The target is a diguanylate cyclase from Hafnia alvei.

Target sequence: MIALDCDKLKTINDTLGHHMGDKAITLLGDAIQTSIRKSDYGIRLGGDEFCIILIDCDVERAFITIDLIKQKLKVIDTDAIVNFSYGCYQMKSGDTLSDA

Starting nanobody, numbered sequentially along the chain: QVQLVESGGGSVQAGGSLRLSCAASGNYGSLWAMGWFRQGPGKEREGVASIVPIDGRTYYTDSVKGRFTISQDNAKNTIYLQMNSLKPEDTAMYFCAGTSLFGRGYLEPEEYAYWGRGTQVTVSS

Here is the predicted structure of the unmutated complex.
Amino acid sequence: MIALDCDKLKTINDTLGHHMGDKAITLLGDAIQTSIRKSDYGIRLGGDEFCIILIDCDVERAFITIDLIKQKLKVIDTDAIVNFSYGCYQMKSGDTLSDA
Amino acid sequence: QVQLVESGGGSVQAGGSLRLSCAASGNYGSLWAMGWFRQGPGKEREGVASIVPIDGRTYYTDSVKGRFTISQDNAKNTIYLQMNSLKPEDTAMYFCAGTSLFGRGYLEPEEYAYWGRGTQVTVSS
């Protein structure tokens, strides 16, 4: 599981306007969507928070997915406004039953 | 928890117009996409139109392109479906739906978790 959070969204909103904050959230969501497989799940938790559930993956493949997200953002975030924080958690059998 | 309430259904003659509304309440900020789906007699539920509210992106099934328009009023947490040039084939129960998933299929019913009760649209020839 990867938990993601869009960094400094309030600063973007306050400095560049809510339109740019909405754009930052959209760009992160799009980068996630194009970086995960059909079997994986991308979930918006609320506001600027996201979750990725990688099926049949270990933590090392989670880091590959994060690197893909960063590479996608380099292409689509032309104003370089998107930064994110993340945490990677290896899920065990049974840990994810409530998430399905 | 998100609640969805549709309105605006009814009966019209072929060539006529209707506008559907779907008001969302509850945890609206967790939604990524909203859409309209329909189910005709003896048919499976199919996607009609969807929108990603944060940036206004829209998607349409081919049979409604140029005739139907999905739109939003974010101040009211509401989406709309303007249906023009209606055909008898458009007769169905229309459902509003929402999802927190980054859908690979924004018109795929299995990607949506929240559903309204539906509103009937009947188009007579």

All structures and binding effects described here come from computation, not from experiment.

## Trial 1: F102H, R104S

With F102H and R104S in CDR3, the binder scores below the starting design. The original F102 lies against target G29, I32, Q33, G42, I43 and F50, while binder R104 hydrogen-bonds to the target backbone at K38 and D40. The variant cannot be placed reliably, but histidine may be too polar for that greasy patch, and serine too short for those bonds.

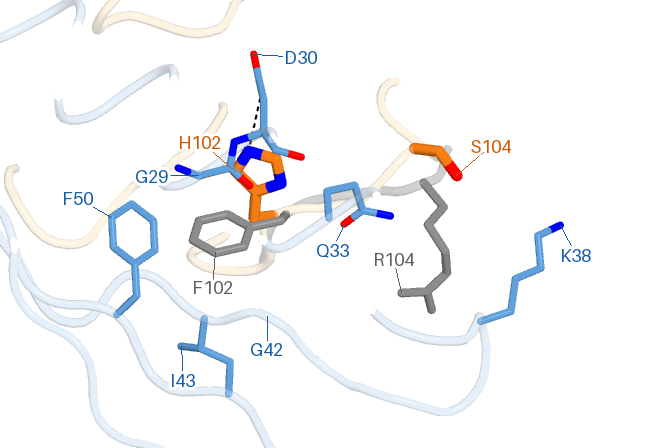
F102H and R104S near target Q33, K38 and F50, with old side chains gray, new ones orange and target residues blue. Each close-up shows one of several predicted models, with close polar atoms joined by dashes; a bond that most other predictions lack is treated as absent in the text.

## Trial 2: S100Y, L101D, R104Q

Predicted affinity is lower with S100Y, L101D and R104Q. In the starting binder, S100 pairs its backbone with target R44, and L101 leans on target I43. No dependable pose emerges, though putting a charge beside that isoleucine is one plausible cost.

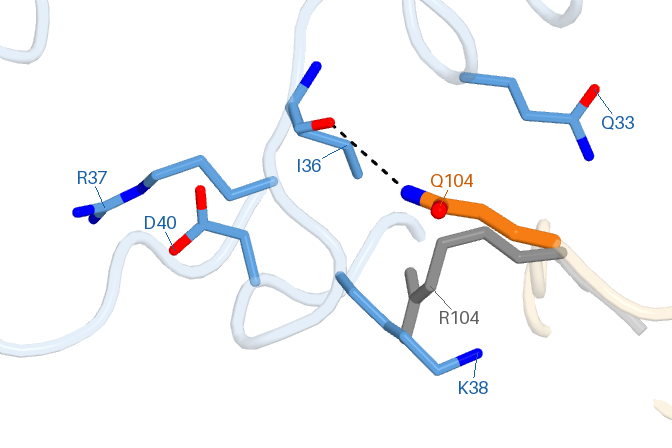
R104Q near target Q33, K38 and D40.

## Trial 3: I54H, S100I, F102Y

Combining I54H in CDR2 with S100I and F102Y scores below the start. Binder I54 originally rests on D22 and I25 of a target helix. The new arrangement is uncertain, but both I54H and F102Y bring polar groups to contacts made by hydrocarbon side chains.

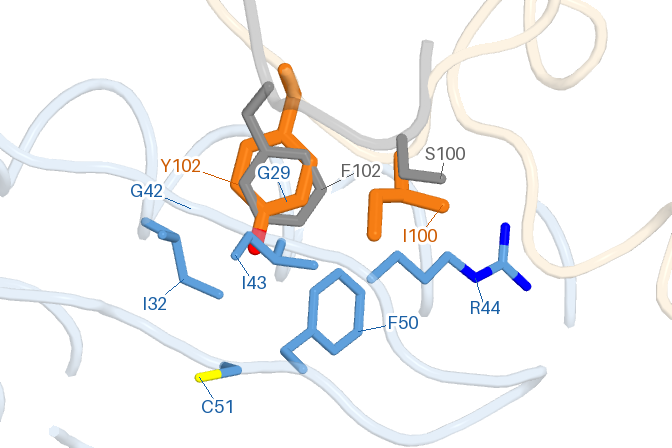
F102Y and S100I beside target I43, R44 and F50.

## Trial 4: V52R, I54L, G103I

V52R, I54L and G103I raise predicted affinity, and this design becomes the running best. Binder V52 had no consistent partner, whereas R52 forms a salt bridge with target D30, replacing the one from binder R57. L54 keeps target D22 and I25 and also reaches R44. I103, like the glycine, only grazes target Q33.

Elsewhere, binder N27 bonds to the target's L45 backbone, binder W32 meets target T26, and binder R104 trades its backbone bonds at target K38 and D40 for one at Q33. The CDR2 changes plausibly help, but the credit cannot be divided.

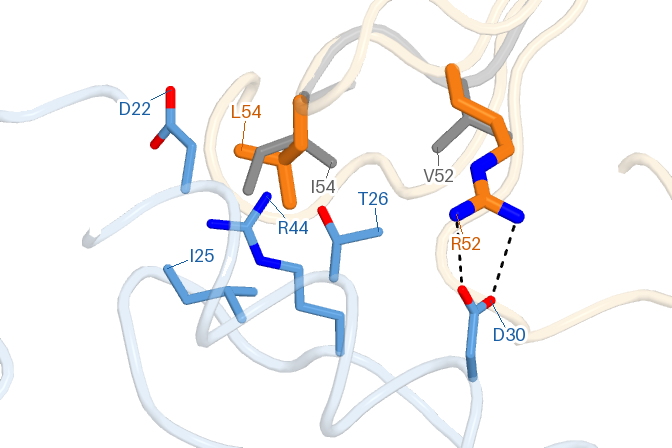
I54L and V52R with target D22, I25, D30 and R44.

## Trial 5: G29L, L54V, I103S

G29L in CDR1, together with L54V and I103S, scores about level with the running best, which stays. Binder residue 29 still bonds to target R44 through its backbone. The shorter V54 loses R44, and binder W32 and R104 lose some packing, while the backbone of S103 gains a bond to target Q33. These changes may offset one another.

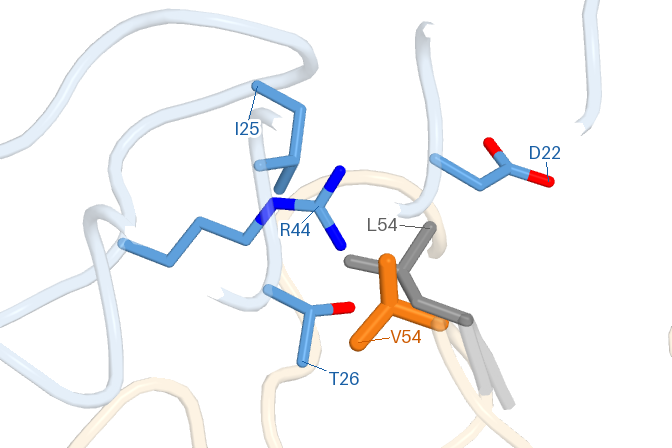
L54V near target D22, I25 and R44.

## Trial 6: L54F, F102W

Predicted affinity is far lower after L54F and F102W, and no trustworthy pose is found. Both substitutions enlarge binder side chains that already fit against the target, residue 54 at D22 and I25 and residue 102 around G29 and F50. Crowding is a reasonable guess.

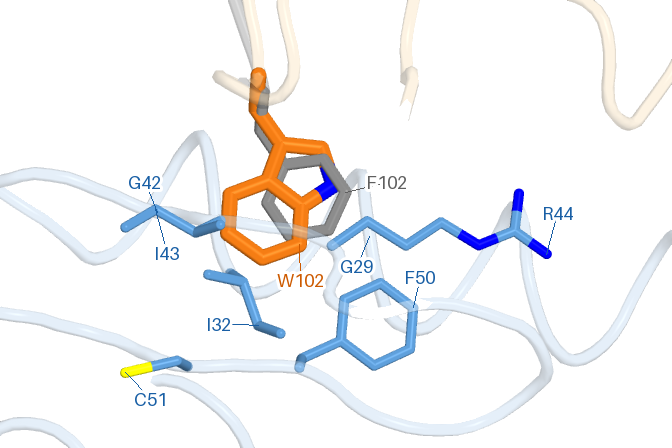
F102W beside target G29, I32 and F50.

## Trial 7: F102V

F102V alone scores above the running best and is carried forward. Valine keeps target G29, Q33, G42 and F50, plus the backbone bond to G42, but gives up I32, I43 and R44. Binder W32 now reaches target F50 too. The patch evidently needs no aromatic ring at 102, and a smaller side chain may let the neighboring tryptophan settle in.

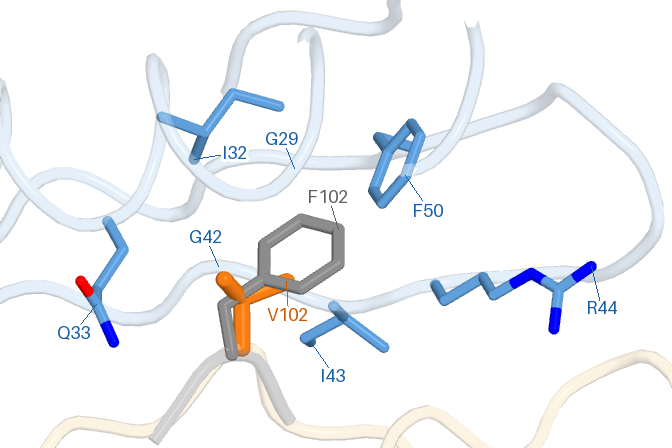
F102V with target G29, Q33, G42 and F50.

## Trial 8: L54Q, V102P, Y106R

The binder scores far below the running best with L54Q, V102P and Y106R, and its placement is unresolved. Proline has no backbone NH, so it could disrupt the pairing of residue 102 with target G42. Glutamine makes the contact at target I25 more polar, while binder Y106 had no regular contact to lose.

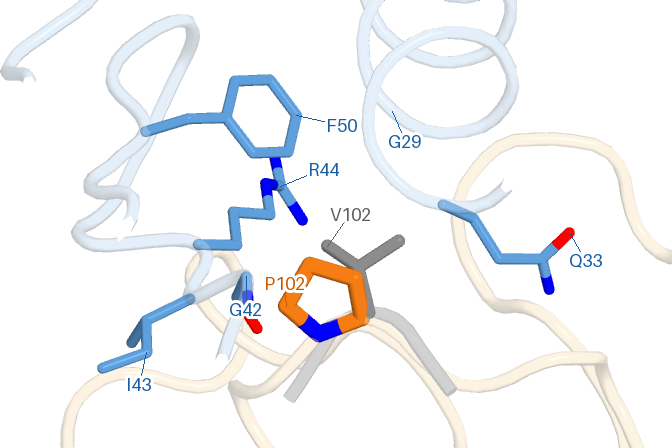
V102P, laid onto the earlier design's pose, near target G42 and F50.

## Trial 9: A33G, V102L

A33G with V102L gives higher predicted affinity, and both enter the running best. Leucine retains valine's contacts and recovers target I32, although binder L101 slips off target Y41. It may fill the patch better without phenylalanine's bulk. Binder residue 33, in CDR1, has no lasting contact before or after, so an indirect contribution remains possible.

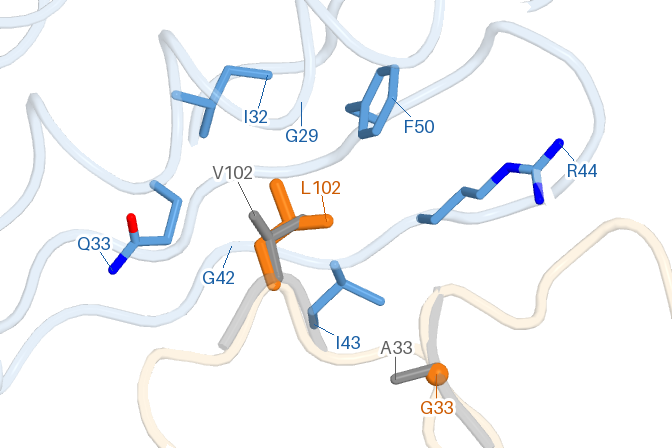
V102L and A33G, with target G29, I32 and F50.

## Trial 10: R52K, D55F, I103R

R52K, D55F and I103R together score far below the running best. K52 still bridges to target D30, and F55 lies on target T26 as the aspartate did. R103 even adds bonds to the target backbone at K38 and D40 and rests on Y41. These contacts do not explain the drop.

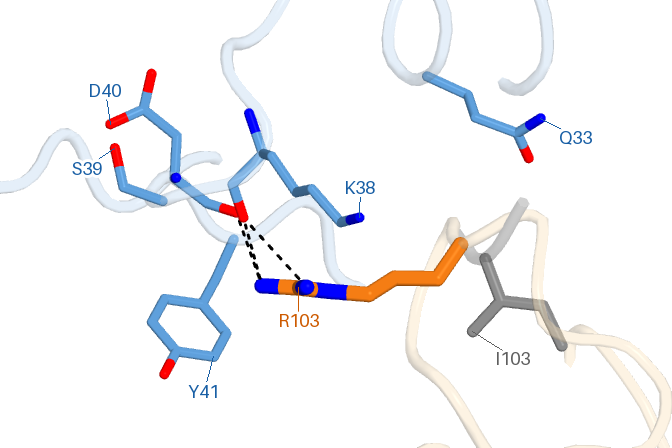
I103R near target K38, D40 and Y41.

## Trial 11: D55S, S100I

With D55S and S100I, predicted affinity is lower. I100 keeps the backbone bond to target R44 and adds packing on I43. However, S55 only brushes target T26, and binder G29 loses its backbone bond to target G47. Those losses may outweigh the added packing.

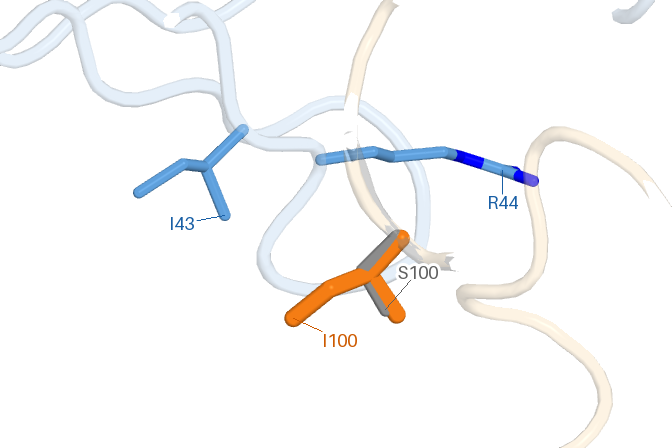
S100I beside target I43 and R44.

## Trial 12: R52G, I103V

The pair R52G and I103V scores below the running best. Glycine removes the salt bridge from residue 52 to target D30, and binder R57 takes it up again. V103 gains a backbone bond to target Q33. The result suggests that R57 is an imperfect stand-in for R52.

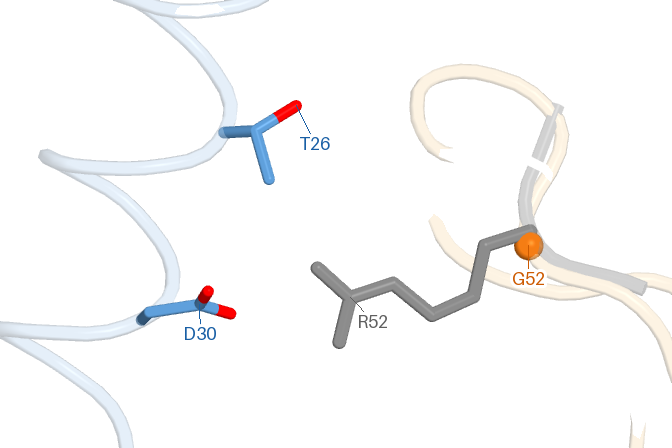
R52G near target T26 and D30.

## Trial 13: R52K, L54I, D55F

Predicted affinity is far lower for R52K, L54I and D55F, though all three residues keep their target partners and the contacts show no obvious fault. R52K and D55F also appeared together in trial 10, casting suspicion on one or both. Lysine may grip target D30 less well than arginine, or phenylalanine may fit poorly at target T26.

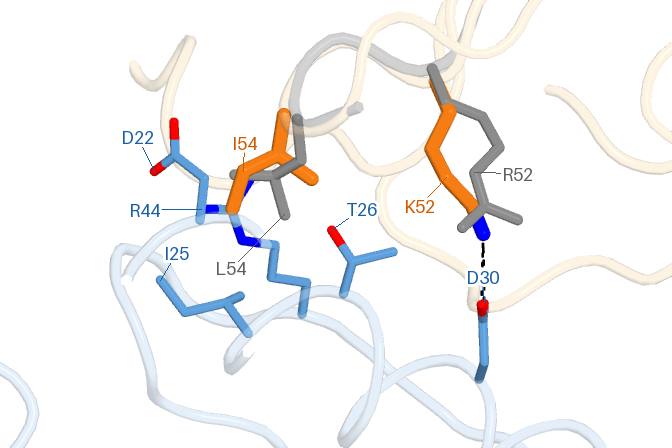
L54I and R52K with target D22, I25 and D30.

## Trial 14: S30R, R52N

S30R in CDR1 plus R52N scores far below the running best. Binder S30 only skimmed the target, whereas R30 lies along target L45 and G46 and bonds to the L45 backbone. Yet binder N27 and G29 lose their bonds to target L45 and G47, and N52 leaves target D30 to binder R57. Both loops may pay a price.

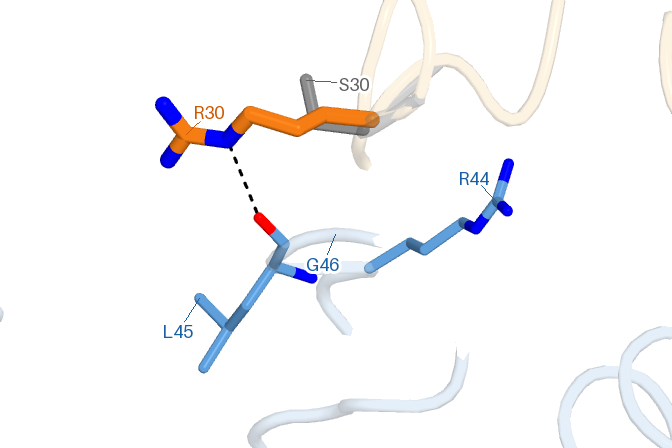
S30R beside target R44, L45 and G46.

## Trial 15: S30G, L54F

S30G and L54F leave predicted affinity far lower. Binder residue 30 remains at the fringe of the interface. F54 abandons target D22, I25 and R44 for T26, which binder W32 no longer touches. Despite new packing elsewhere, the ring seems a poor fit in leucine's place.

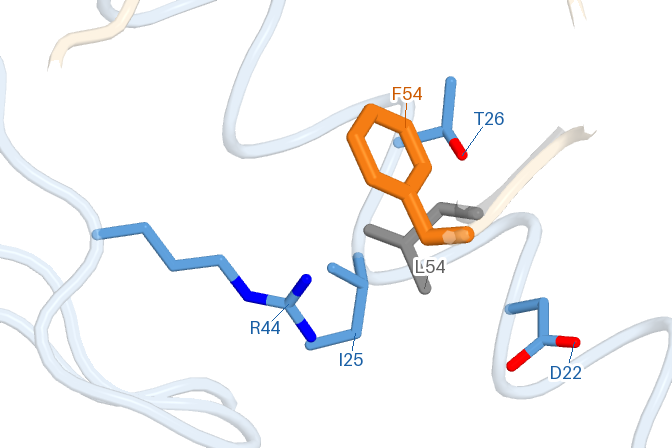
L54F near target D22, I25 and T26.

## Trial 16: L31I, L54Y, L102G

A design with L31I, L54Y and L102G scores far below the running best and has no reliable pose. Binder L31 bonded to target R44 through its backbone, which branching might disturb. Tyrosine puts another ring at 54, and glycine strips away the side chain that covered target I32 and F50. Any of these could contribute.

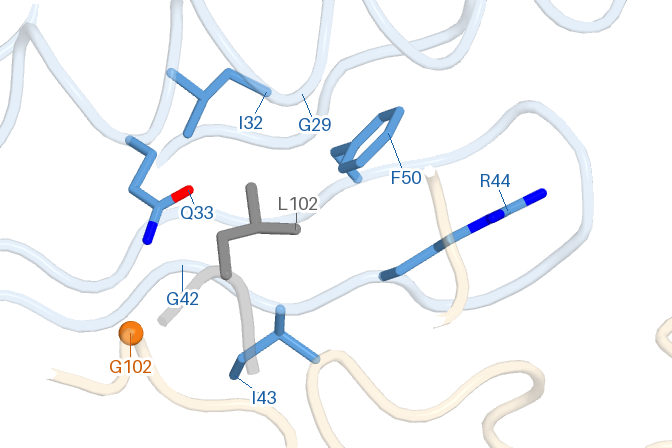
L102G near target G29, I32 and F50.

## What the predictions favor

The best design comes from trial 9 and carries A33G, V52R, I54L, F102L and G103I. It scores far above the start, with a modelled interface of moderate confidence.

Final sequence: QVQLVESGGGSVQAGGSLRLSCAASGNYGSLWGMGWFRQGPGKEREGVASIRPLDGRTYYTDSVKGRFTISQDNAKNTIYLQMNSLKPEDTAMYFCAGTSLLIRGYLEPEEYAYWGRGTQVTVSS

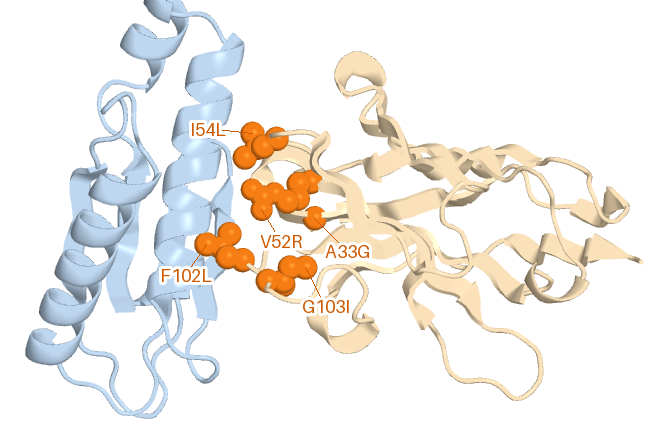
The final complex, with the target pale blue, the binder pale orange and side chains that differ from the start as orange spheres.

The predictions favor a medium-sized aliphatic residue at binder 102, covering the patch formed by target G29, I32, Q33, G42 and F50, with binder W32 alongside. They also favor leucine at 54, against target D22, I25 and R44, and arginine at 52, paired with target D30. Binder D55, on target T26, is best retained.

Backbone hydrogen bonds carry much of the rest. Binder S100 and L102 pair with target R44 and G42, while binder N27, G29 and L31 hold target R44, L45 and G47.

The changes to avoid are rings or polar groups at 54, and polar residues, tryptophan, proline or glycine at 102, as well as replacing R52. All of these were tested only in combinations, so each warning is an inference. Extra contacts from binder 30, 100 or 103 do not by themselves promise higher predicted affinity.